Client: How does an antibody grip a surface that mixes positive and negative charges with small greasy patches? That is the problem posed by this site on a bacterial HxlR family transcriptional regulator.

The target is: MEAAISLIDGKWKAVILYHLQDGPVRFNELRRRSGTVTQRMLTNQLRELEADGLIEREIFVQVPPKVEYRLSDRGRTLTPIIEALKTWGDANMDLFARR

The starting Fv is: VH: QVQLVQSGAEVKKPGSSVKVSCKASGGSLNRNPVGWVRQAPGQGLEWVGSVLPIRGITNYARKFQGRVTITADKSSNIAYMELTSLRFEDTAVYYCARESKLPVKKSPYDYYYALEVWGQGTTVTVSS VL: QSALTQPPSASGSPGQSVTISCTGTYNDDDNDNEFSWYQQHAGKVPKLMIFEDSKRPSGVPDRFSGSKSGNTASLTVSGLQAEDEADYYCSSLIYDTLPYVFGGGTKLTVL

Predicted complex (target, then binder):
Amino acid sequence: MEAAISLIDGKWKAVILYHLQDGPVRFNELRRRSGTVTQRMLTNQLRELEADGLIEREIFVQVPPKVEYRLSDRGRTLTPIIEALKTWGDANMDLFARR
Amino acid sequence: QVQLVQSGAEVKKPGSSVKVSCKASGGSLNRNPVGWVRQAPGQGLEWVGSVLPIRGITNYARKFQGRVTITADKSSNIAYMELTSLRFEDTAVYYCARESKLPVKKSPYDYYYALEVWGQGTTVTVSS
Amino acid sequence: QSALTQPPSASGSPGQSVTISCTGTYNDDDNDNEFSWYQQHAGKVPKLMIFEDSKRPSGVPDRFSGSKSGNTASLTVSGLQAEDEADYYCSSLIYDTLPYVFGGGTKLTVL
């Protein structure tokens, strides 16, 4: 339990994985979808997920360069868990009204 | 403390290849990118590329794509940079540098990346 | 093009202050780039002097200070000393493509 949670532990990791489940997403679009995340914090989280083998990064050599992130095969196995967490969160929004 | 020790100087002919090693001690390289930076005589610093040793994930400067291969052997704690089709302008000191996560006082979950730990450099001379 | 522009040289007398500028040309819709500064004495390896625009690693004297305005970073060396004579490089990690870029370097001469 603790080991699995540590892979998605952190403010943005589960949110990033959620946004990648429908296919590759560009860095700036991930930043936009994740809300108030800074570029540095998004990069920190993405690099940890990449180091754990849950996402993959592709650079398209062009001008300007394009970078996309996608779930790895292993990262995709987390999709049911991430969806369950979102579904539960949506049904329980009253718990989060005071931030 | 992590220290980086590089292989010795190399003299190469144009069109040949060079492979420079970078061995870490006092800590693992596995989860920190190892970058390679070169400096031609009298010139500035130029980023060549990097590898994340635990996954073998590479990132190369556009200028070197197709000629550079950066690898790591995570069991031996050594990173390598190989540059092929050497030219006279590839004459430089080649540094390895380990990226560090530097803490940001305002946020315990946020850190800044910089190349903090440097190897001593490897002089590569390309001459006929 | 991801380039950082520095003046090729700067000079000052002992005890004075010198400021070295670094202007980025990285992407036109993102001006939140953050800068590092490296010092390199002749024949030596680079040393990290400033990170996150203005922060000093342990052991770097507080007469080295950094700041940023827009896409221009500045390194100020106050109370200039003979051992400050070195080359100074600004650098940035480009967060979307993840390369490090370096400025062309500034040779600081202590007169």
């Amino acid at each position: 339990m603790e080991a699995a949670i540590s892979l998605i532990d952190g403010k943005w990791k589960a949110v990033i994985l959620y946004h990648l489940q429908d296919g590759p997403v560009r860095f700036n679009e991930l930043r936009r979808r994740s809300g108030t995340v800074t570029q540095r914090m998004l990069t920190n989280q993405l690099r940890e997920l990449e180091a754990d083998g849950l996402i993959e990064r592709e650079i398209f050599v062009q001008v300007p360069p394009k970078v996309e992130y996608r779930l790895s095969d292993r990262g995709r196995t987390l999709t049911p868990i991430i969806e369950a967490l979102k579904t539960w969160g949506d049904a329980n929004m009253d718990l989060f009204a005071r931030r | 403390q992590v220290q980086l020790v590089q292989s010795g100087a190399e003299v190469k002919k144009p069109g040949s290849s060079v492979k420079v090693s970078c061995k870490a001690s006092g800590g693992s390289l596995n989860r920190n990118p190892v970058g390679w930076v070169r400096q031609a005589p009298g010139q500035g610093l130029e980023w060549v590329g990097s590898v994340l040793p635990i996954r073998g994930i590479t990132n190369y400067a556009r200028k070197f794509q197709g000629r550079v291969t950066i690898t790591a052997d995570k069991s031996s704690n050594i990173a390598y940079m190989e540059l092929t089709s050497l030219r006279f302008e590839d004459t430089a000191v080649y540094y390895c540098a380990r990226e560090s996560k530097l803490p940001v006082k305002k946020s315990p979950y946020d850190y800044y990346y910089a190349l903090e730990v440097w190897g001593q450099g490897t002089t590569v001379t390309v001459s006929s | 093009q991801s380039a950082l522009t520095q003046p090729p040289s700067a000079s000052g007398s002992p005890g004075q202050s010198v400021t070295i500028s670094c202007t980025g040309t990285y992407n036109d819709d993102d001006n939140d780039n953050e800068f590092s500064w490296y010092q390199q004495h002749a024949g030596k390896v680079p040393k990290l002097m400033i990170f996150e625009d203005s922060k000093r690693p342990s052991g770097v004297p507080d007469r080295f200070s950094g700041s940023k305005s827009g896409n221009t970073a500045s390194l100020t060396v106050s109370g200039l000393q003979a051992e400050d004579e070195a080359d100074y490089y600004c650098s940035s990690l480009i967060y979307d493509t993840l390369p490090y870029v370096f400025g062309g370097g500034t040779k600081l001469t202590v007169l």

Consultant: Burying a charge costs it water, so it generally needs a partner. Every structure and outcome here is a computed prediction, with no binding measured. Numbering is sequential along each chain. Binder residues carry HC or LC, for heavy or light chain, and unlabelled residues are the target's.

Client: What does HC D110F do?

Consultant: Computed binding goes down sharply. In CDR-H3, the aspartate forms a salt bridge with R40, a hydrogen bond with N44 and a packing contact with M41. The variant has no reliable pose, plausibly because a bulky, uncharged ring cannot supply those polar interactions.

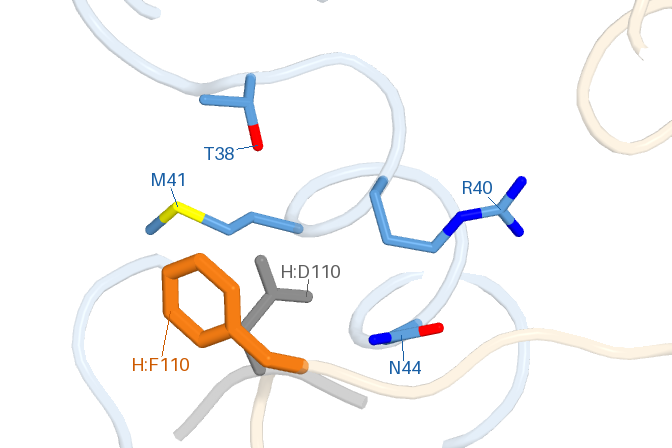
HC D110F near target R40, M41 and N44, with the old side chain gray, the new one orange and target residues blue. Each close-up shows one of several predicted models, with close polar atoms joined by dashes; the text goes by what most predictions agree on, which may be fewer bonds.

Client: And HC R31N and D110N with LC D96S and T97S?

Consultant: Predicted affinity decreases greatly. The HC changes remove the charges that pair with D52 and R40, while the LC serines shorten side chains lying against F27, P65 and V67. The complex is too uncertain to apportion blame.

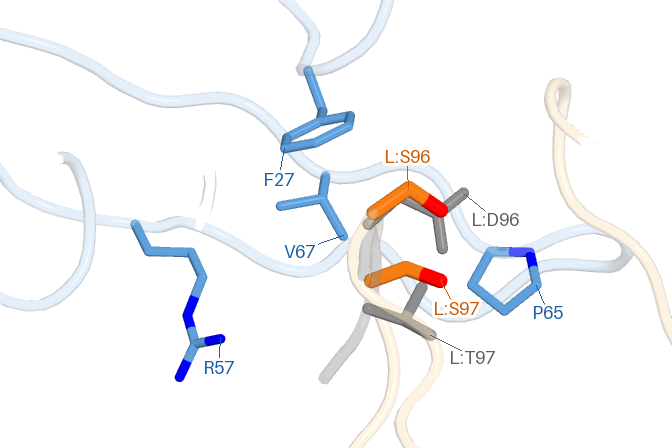
LC T97S and D96S near target F27, R57, P65 and V67.

Client: What about HC R31D, E99M and Y111S with LC L98V?

Consultant: That scores far below the running best, with no dependable placement. HC R31D offers D52 a like charge, and HC E99M removes the partner of R47. HC Y111S loses the ring that meets N44 and E48, and LC L98V trims a side chain touching R57. Any of these could contribute.

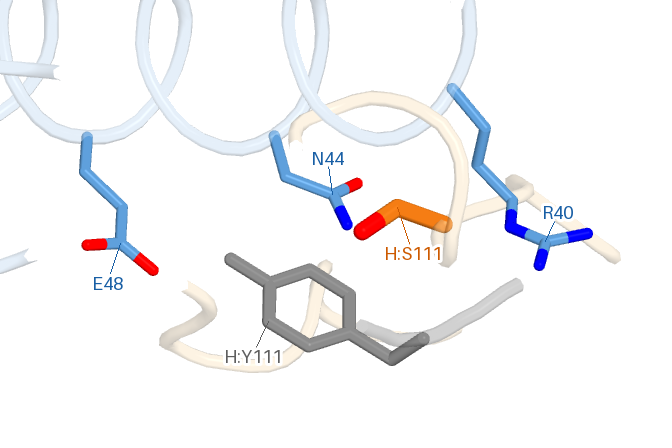
HC Y111S, overlaid on the earlier pose, near target R40, N44 and E48.

Client: Suppose we combine HC L52P, E99D and Y111L with LC D96E?

Consultant: The combination is predicted to be severely damaging. Both acids keep their charge but alter their reach, near R47 and F27. Proline replaces the leucine against A51, and HC L111 has no hydroxyl to offer E48. No trustworthy pose shows which matters.

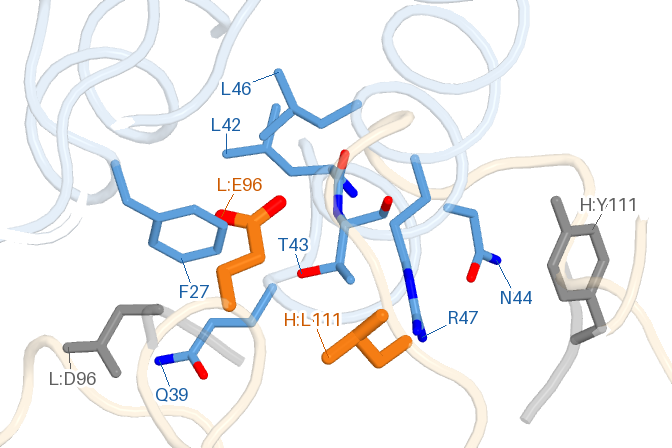
LC D96E and HC Y111L, overlaid on the earlier pose, near target F27, N44 and R47.

Client: How about HC R31N and E99K with LC E34Q and Y95E?

Consultant: They are computed to be highly unfavorable, and the docking is unresolved. Charges paired with D52, R47 and R40 are removed or reversed, and the LC Y95 ring lying along Q39, R40 and T43 is gone. Repulsion between HC K99 and R47 is one possible cause.

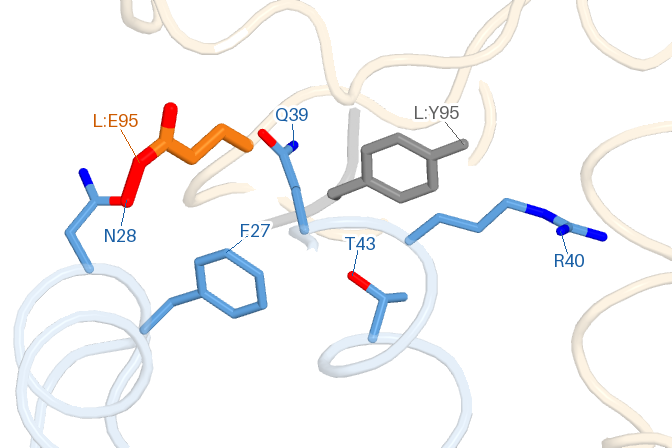
LC Y95E near target Q39, R40 and T43.

Client: What happens with LC P99F?

Consultant: Predicted affinity increases, and this becomes the running best. The CDR-L3 proline makes no lasting target contact, whereas phenylalanine reaches I59 on a strand. LC D96 also gains a backbone hydrogen bond to R57. Covering a hydrophobic side chain probably helps, as might freeing the loop from proline's constraint.

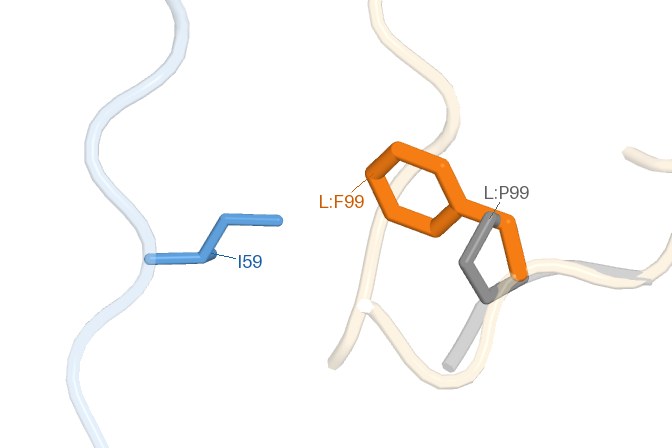
LC P99F beside target I59.

Client: On that background, what about LC D96T?

Consultant: It scores level with the running best and is not kept. Threonine retains the F27 packing and the backbone bond to R57, neither of which needs a charge. New backbone bonds from LC D30 and D32 to Q39 bring no evident benefit.

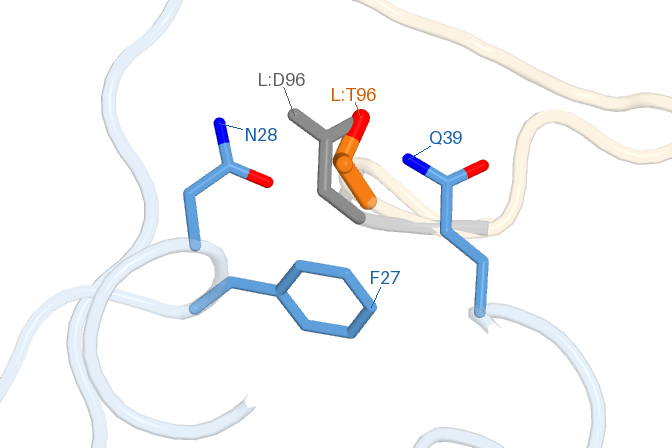
LC D96T near target F27, N28 and Q39.

Client: And HC Y111L and Y113K with LC L93I and D96T?

Consultant: Computed binding goes down steeply. HC L111 touches N44 and E48 but loses the backbone bond to N44. HC K113 gives up the tyrosine's packing against N44 and R47, bringing positive charge to a basic patch. LC I93 only grazes R47, as the leucine does, and LC T96 loses the R57 bond. Salt bridges to E48, R40 and R31 also disappear. Since LC D96T alone is tolerated, suspicion falls on the other changes.

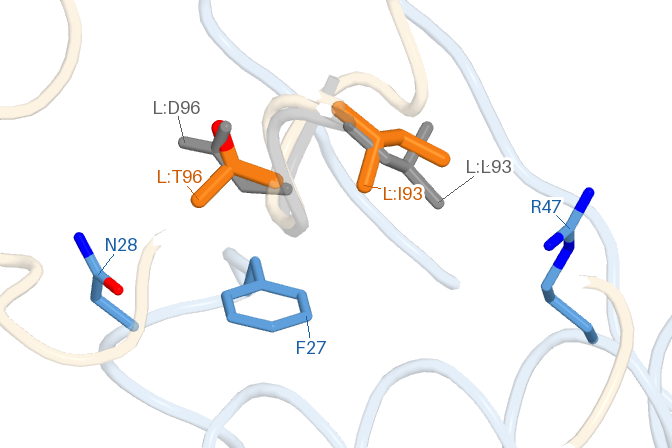
LC D96T and L93I near target F27, N28 and R47.

Client: What does LC Y95A do?

Consultant: It scores far below the running best. Tyrosine lies across Q39, R40 and T43, with a backbone bond to T43, while alanine reaches only F27. The bridge from HC K101 to E48 also goes. The broad ring seems to supply helix coverage that a methyl group cannot.

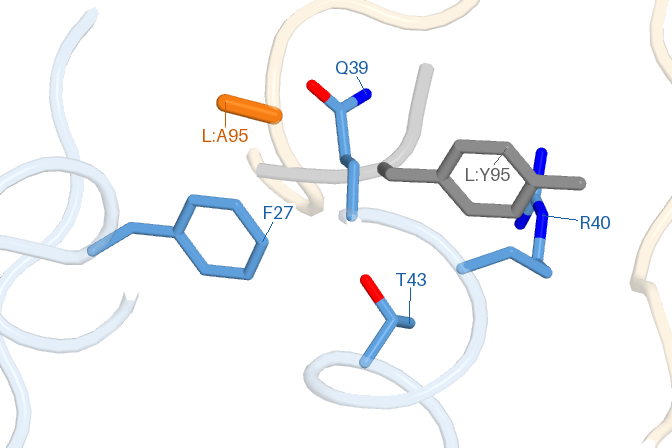
LC Y95A near target F27, Q39, R40 and T43.

Client: And HC T58V?

Consultant: It is predicted to be tolerated, without gain, so threonine stays. This CDR-H2 residue has no stable target contact, and valine merely brushes R57, so exchanging a hydroxyl for a methyl probably matters little.

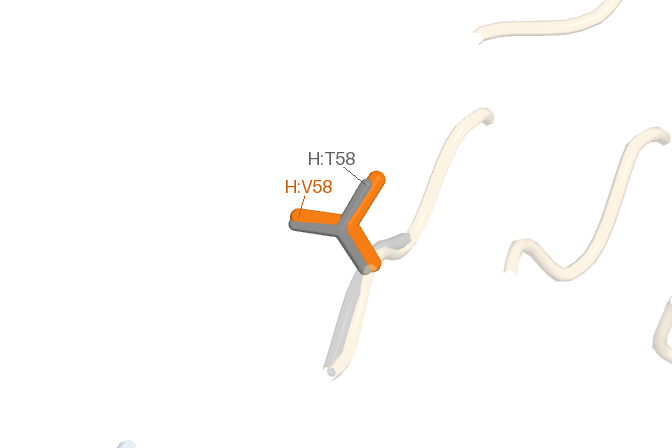
HC T58V, with no target residue close enough to be drawn.

Client: What about HC N30S, S107D and Y113E with LC D96N?

Consultant: Computed binding goes up, and all four changes enter the running best. HC E113 trades the tyrosine's N44 packing for a salt bridge with R47, which it still lies against. LC N96 keeps the F27 and R57 contacts and adds V67. HC D107 just skims M41, and HC S30 stays clear of the target. Elsewhere, HC Y109 settles against D9 and HC Y111 bonds to E48, although HC K101 loses its E48 bridge and HC K105 approaches the like-charged R40. The new R47 pairing is an attractive explanation, but it is not isolated.

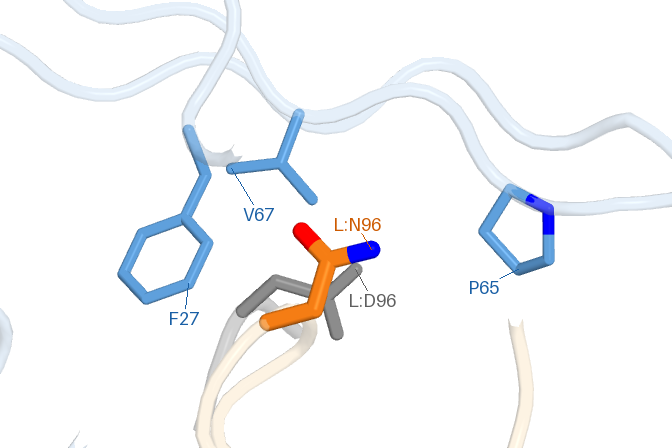
LC D96N near target F27, P65 and V67.

Client: From there, how do HC R31K, E99D, Y109R and Y111N fare?

Consultant: Predicted affinity decreases drastically, and no credible pose emerges. The partners of D52 and R47 keep their charges but change shape. HC Y109 covers D9, G10 and M41, HC Y111 covers N44 and E48, and both make hydrogen bonds. Losing those rings may be costly, though the effects cannot be separated.

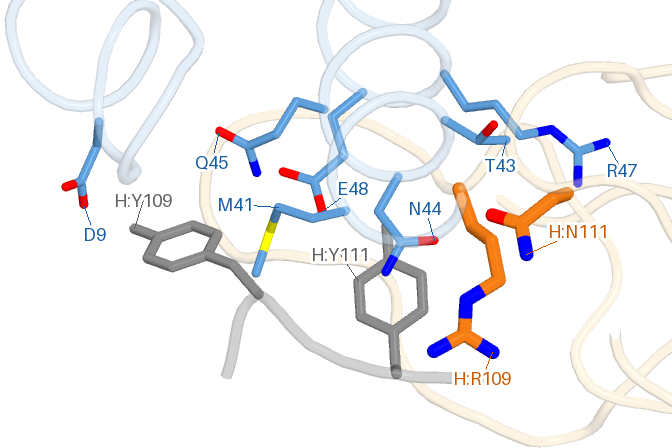
HC Y109R and Y111N, overlaid on the earlier pose, near target D9, M41, N44 and E48.

Client: And LC Y95R?

Consultant: That is computed to be strongly unfavorable. Arginine keeps Q39 but abandons R40 and T43, and neighboring contacts to M41, R31 and R57 are lost. As with alanine, missing ring coverage is the likely problem, and positive charge near R40 may add to it.

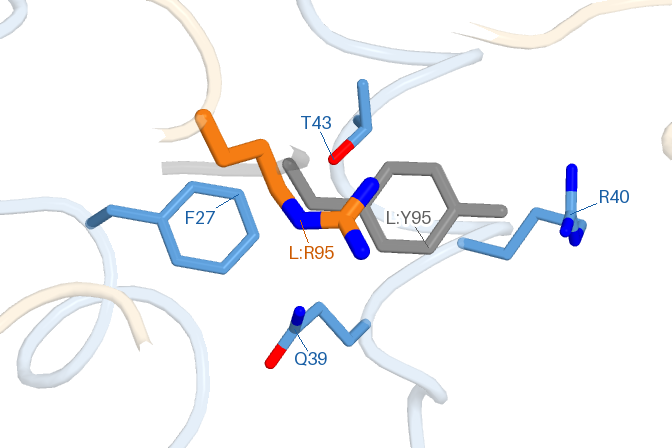
LC Y95R near target F27, Q39, R40 and T43.

Client: What about reverting with LC N96D?

Consultant: Computed binding is essentially unchanged, and asparagine stays. Aspartate holds F27 and the R57 backbone bond, while the V67 contact and the bridge from LC D30 to R31 lapse. The earlier gain therefore probably comes from the accompanying HC changes.

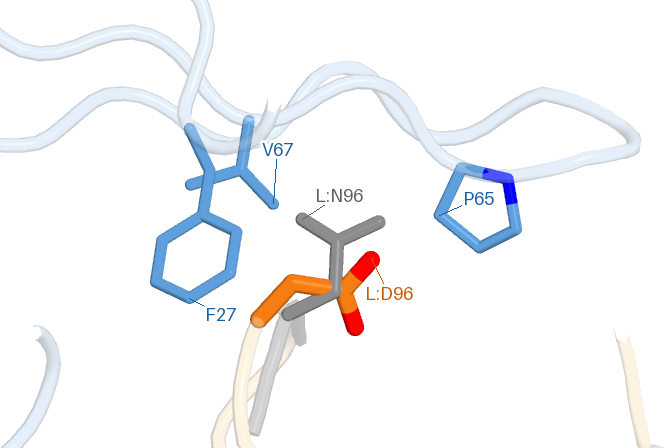
LC N96D near target F27, P65 and V67.

Client: Then HC R31N, D107S and Y109G with LC T97S?

Consultant: They are predicted to be very damaging, leaving the binding mode uncertain. The charge facing D52 goes, glycine strips the ring from D9, G10 and M41, and LC S97 lacks a methyl near I59 and P65. HC D107 has only a marginal contact to lose, but no single cause is established.

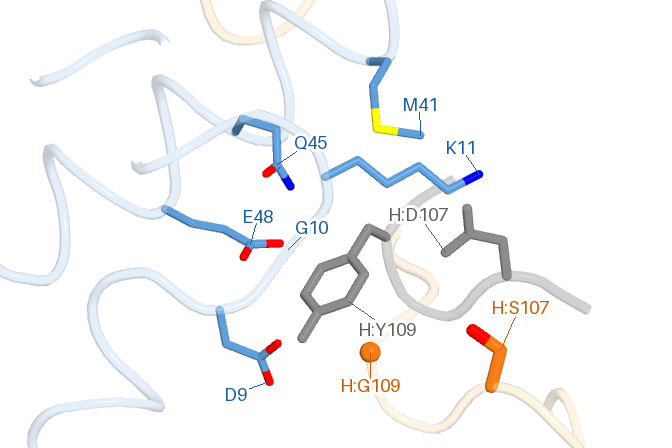
HC Y109G and D107S, overlaid on the earlier pose, near target D9, G10 and M41.

Client: How does HC K101R compare?

Consultant: It scores about the same, so lysine remains. Arginine turns a glancing contact with E48 into packing and a salt bridge, and HC K105 no longer crowds R40. However, LC D30 loses its R31 bridge, so gains and losses may cancel.

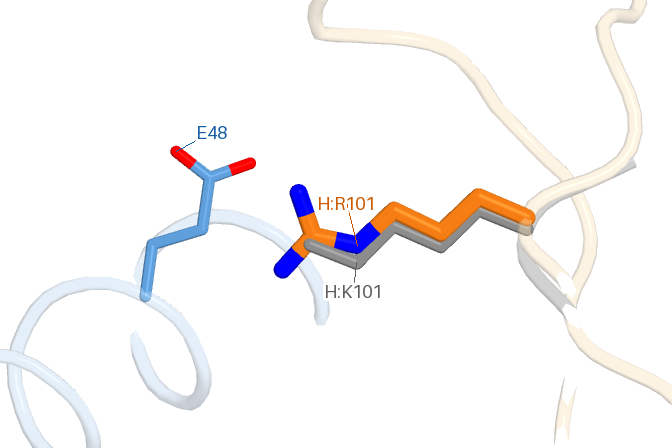
HC K101R beside target E48.

Client: And HC I57L, N59I and Y111L with LC Y95Q?

Consultant: Computed binding goes down heavily. The antibody shifts: HC L57 leaves E50 for R57 and I59, HC I59 moves from the fringe of R57 to I59 and V61, and HC L111 leaves N44 and E48 for R47. LC Q95 bonds to Q39 but no longer covers R40 or T43. New contacts to R26 apparently cannot offset these losses and those at A51 and D52.

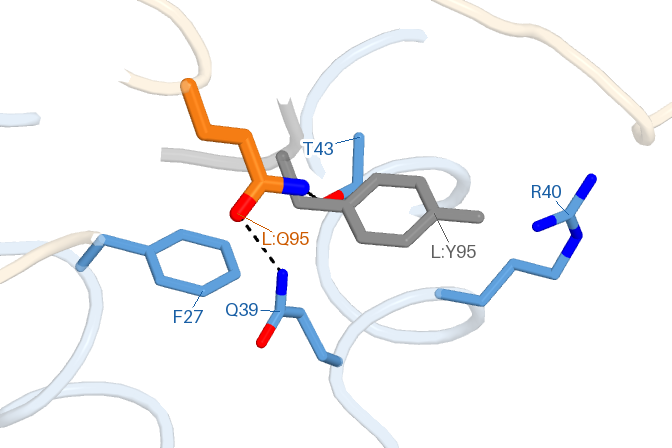
LC Y95Q near target F27, Q39, R40 and T43.

Client: Which design comes out best overall?

Consultant: The one carrying HC N30S, S107D and Y113E with LC D96N and P99F. It scores far above the start, with moderate confidence in the modelled interface.

Its sequence is: VH: QVQLVQSGAEVKKPGSSVKVSCKASGGSLSRNPVGWVRQAPGQGLEWVGSVLPIRGITNYARKFQGRVTITADKSSNIAYMELTSLRFEDTAVYYCARESKLPVKKDPYDYYEALEVWGQGTTVTVSS VL: QSALTQPPSASGSPGQSVTISCTGTYNDDDNDNEFSWYQQHAGKVPKLMIFEDSKRPSGVPDRFSGSKSGNTASLTVSGLQAEDEADYYCSSLIYNTLFYVFGGGTKLTVL

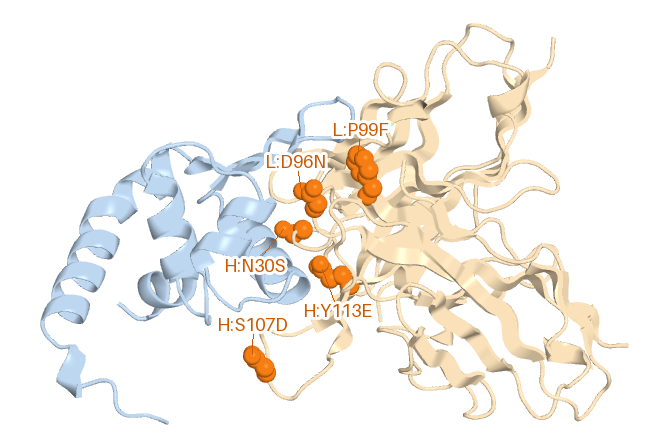
The final complex, target pale blue and binder pale orange, with side chains that differ from the start as orange spheres.

Client: So what does this target want?

Consultant: The predictions favor acids facing its helical arginines and aromatics over the neighboring surface. Single changes support aspartate at HC 110 against R40, tyrosine at LC 95 across Q39, R40 and T43, and phenylalanine at LC 99 on I59. Less directly, grouped changes favor glutamates at HC 99 and 113 for R47, arginine at HC 31 for D52, and tyrosines at HC 109 and 111 around D9, N44 and E48. LC 96 accepts aspartate, asparagine or threonine, and HC 58 and 101 tolerate the conservative swaps tried. The predictions argue against replacing the interface tyrosines, removing the charge at HC 110, or placing positive side chains beside R40 and R47.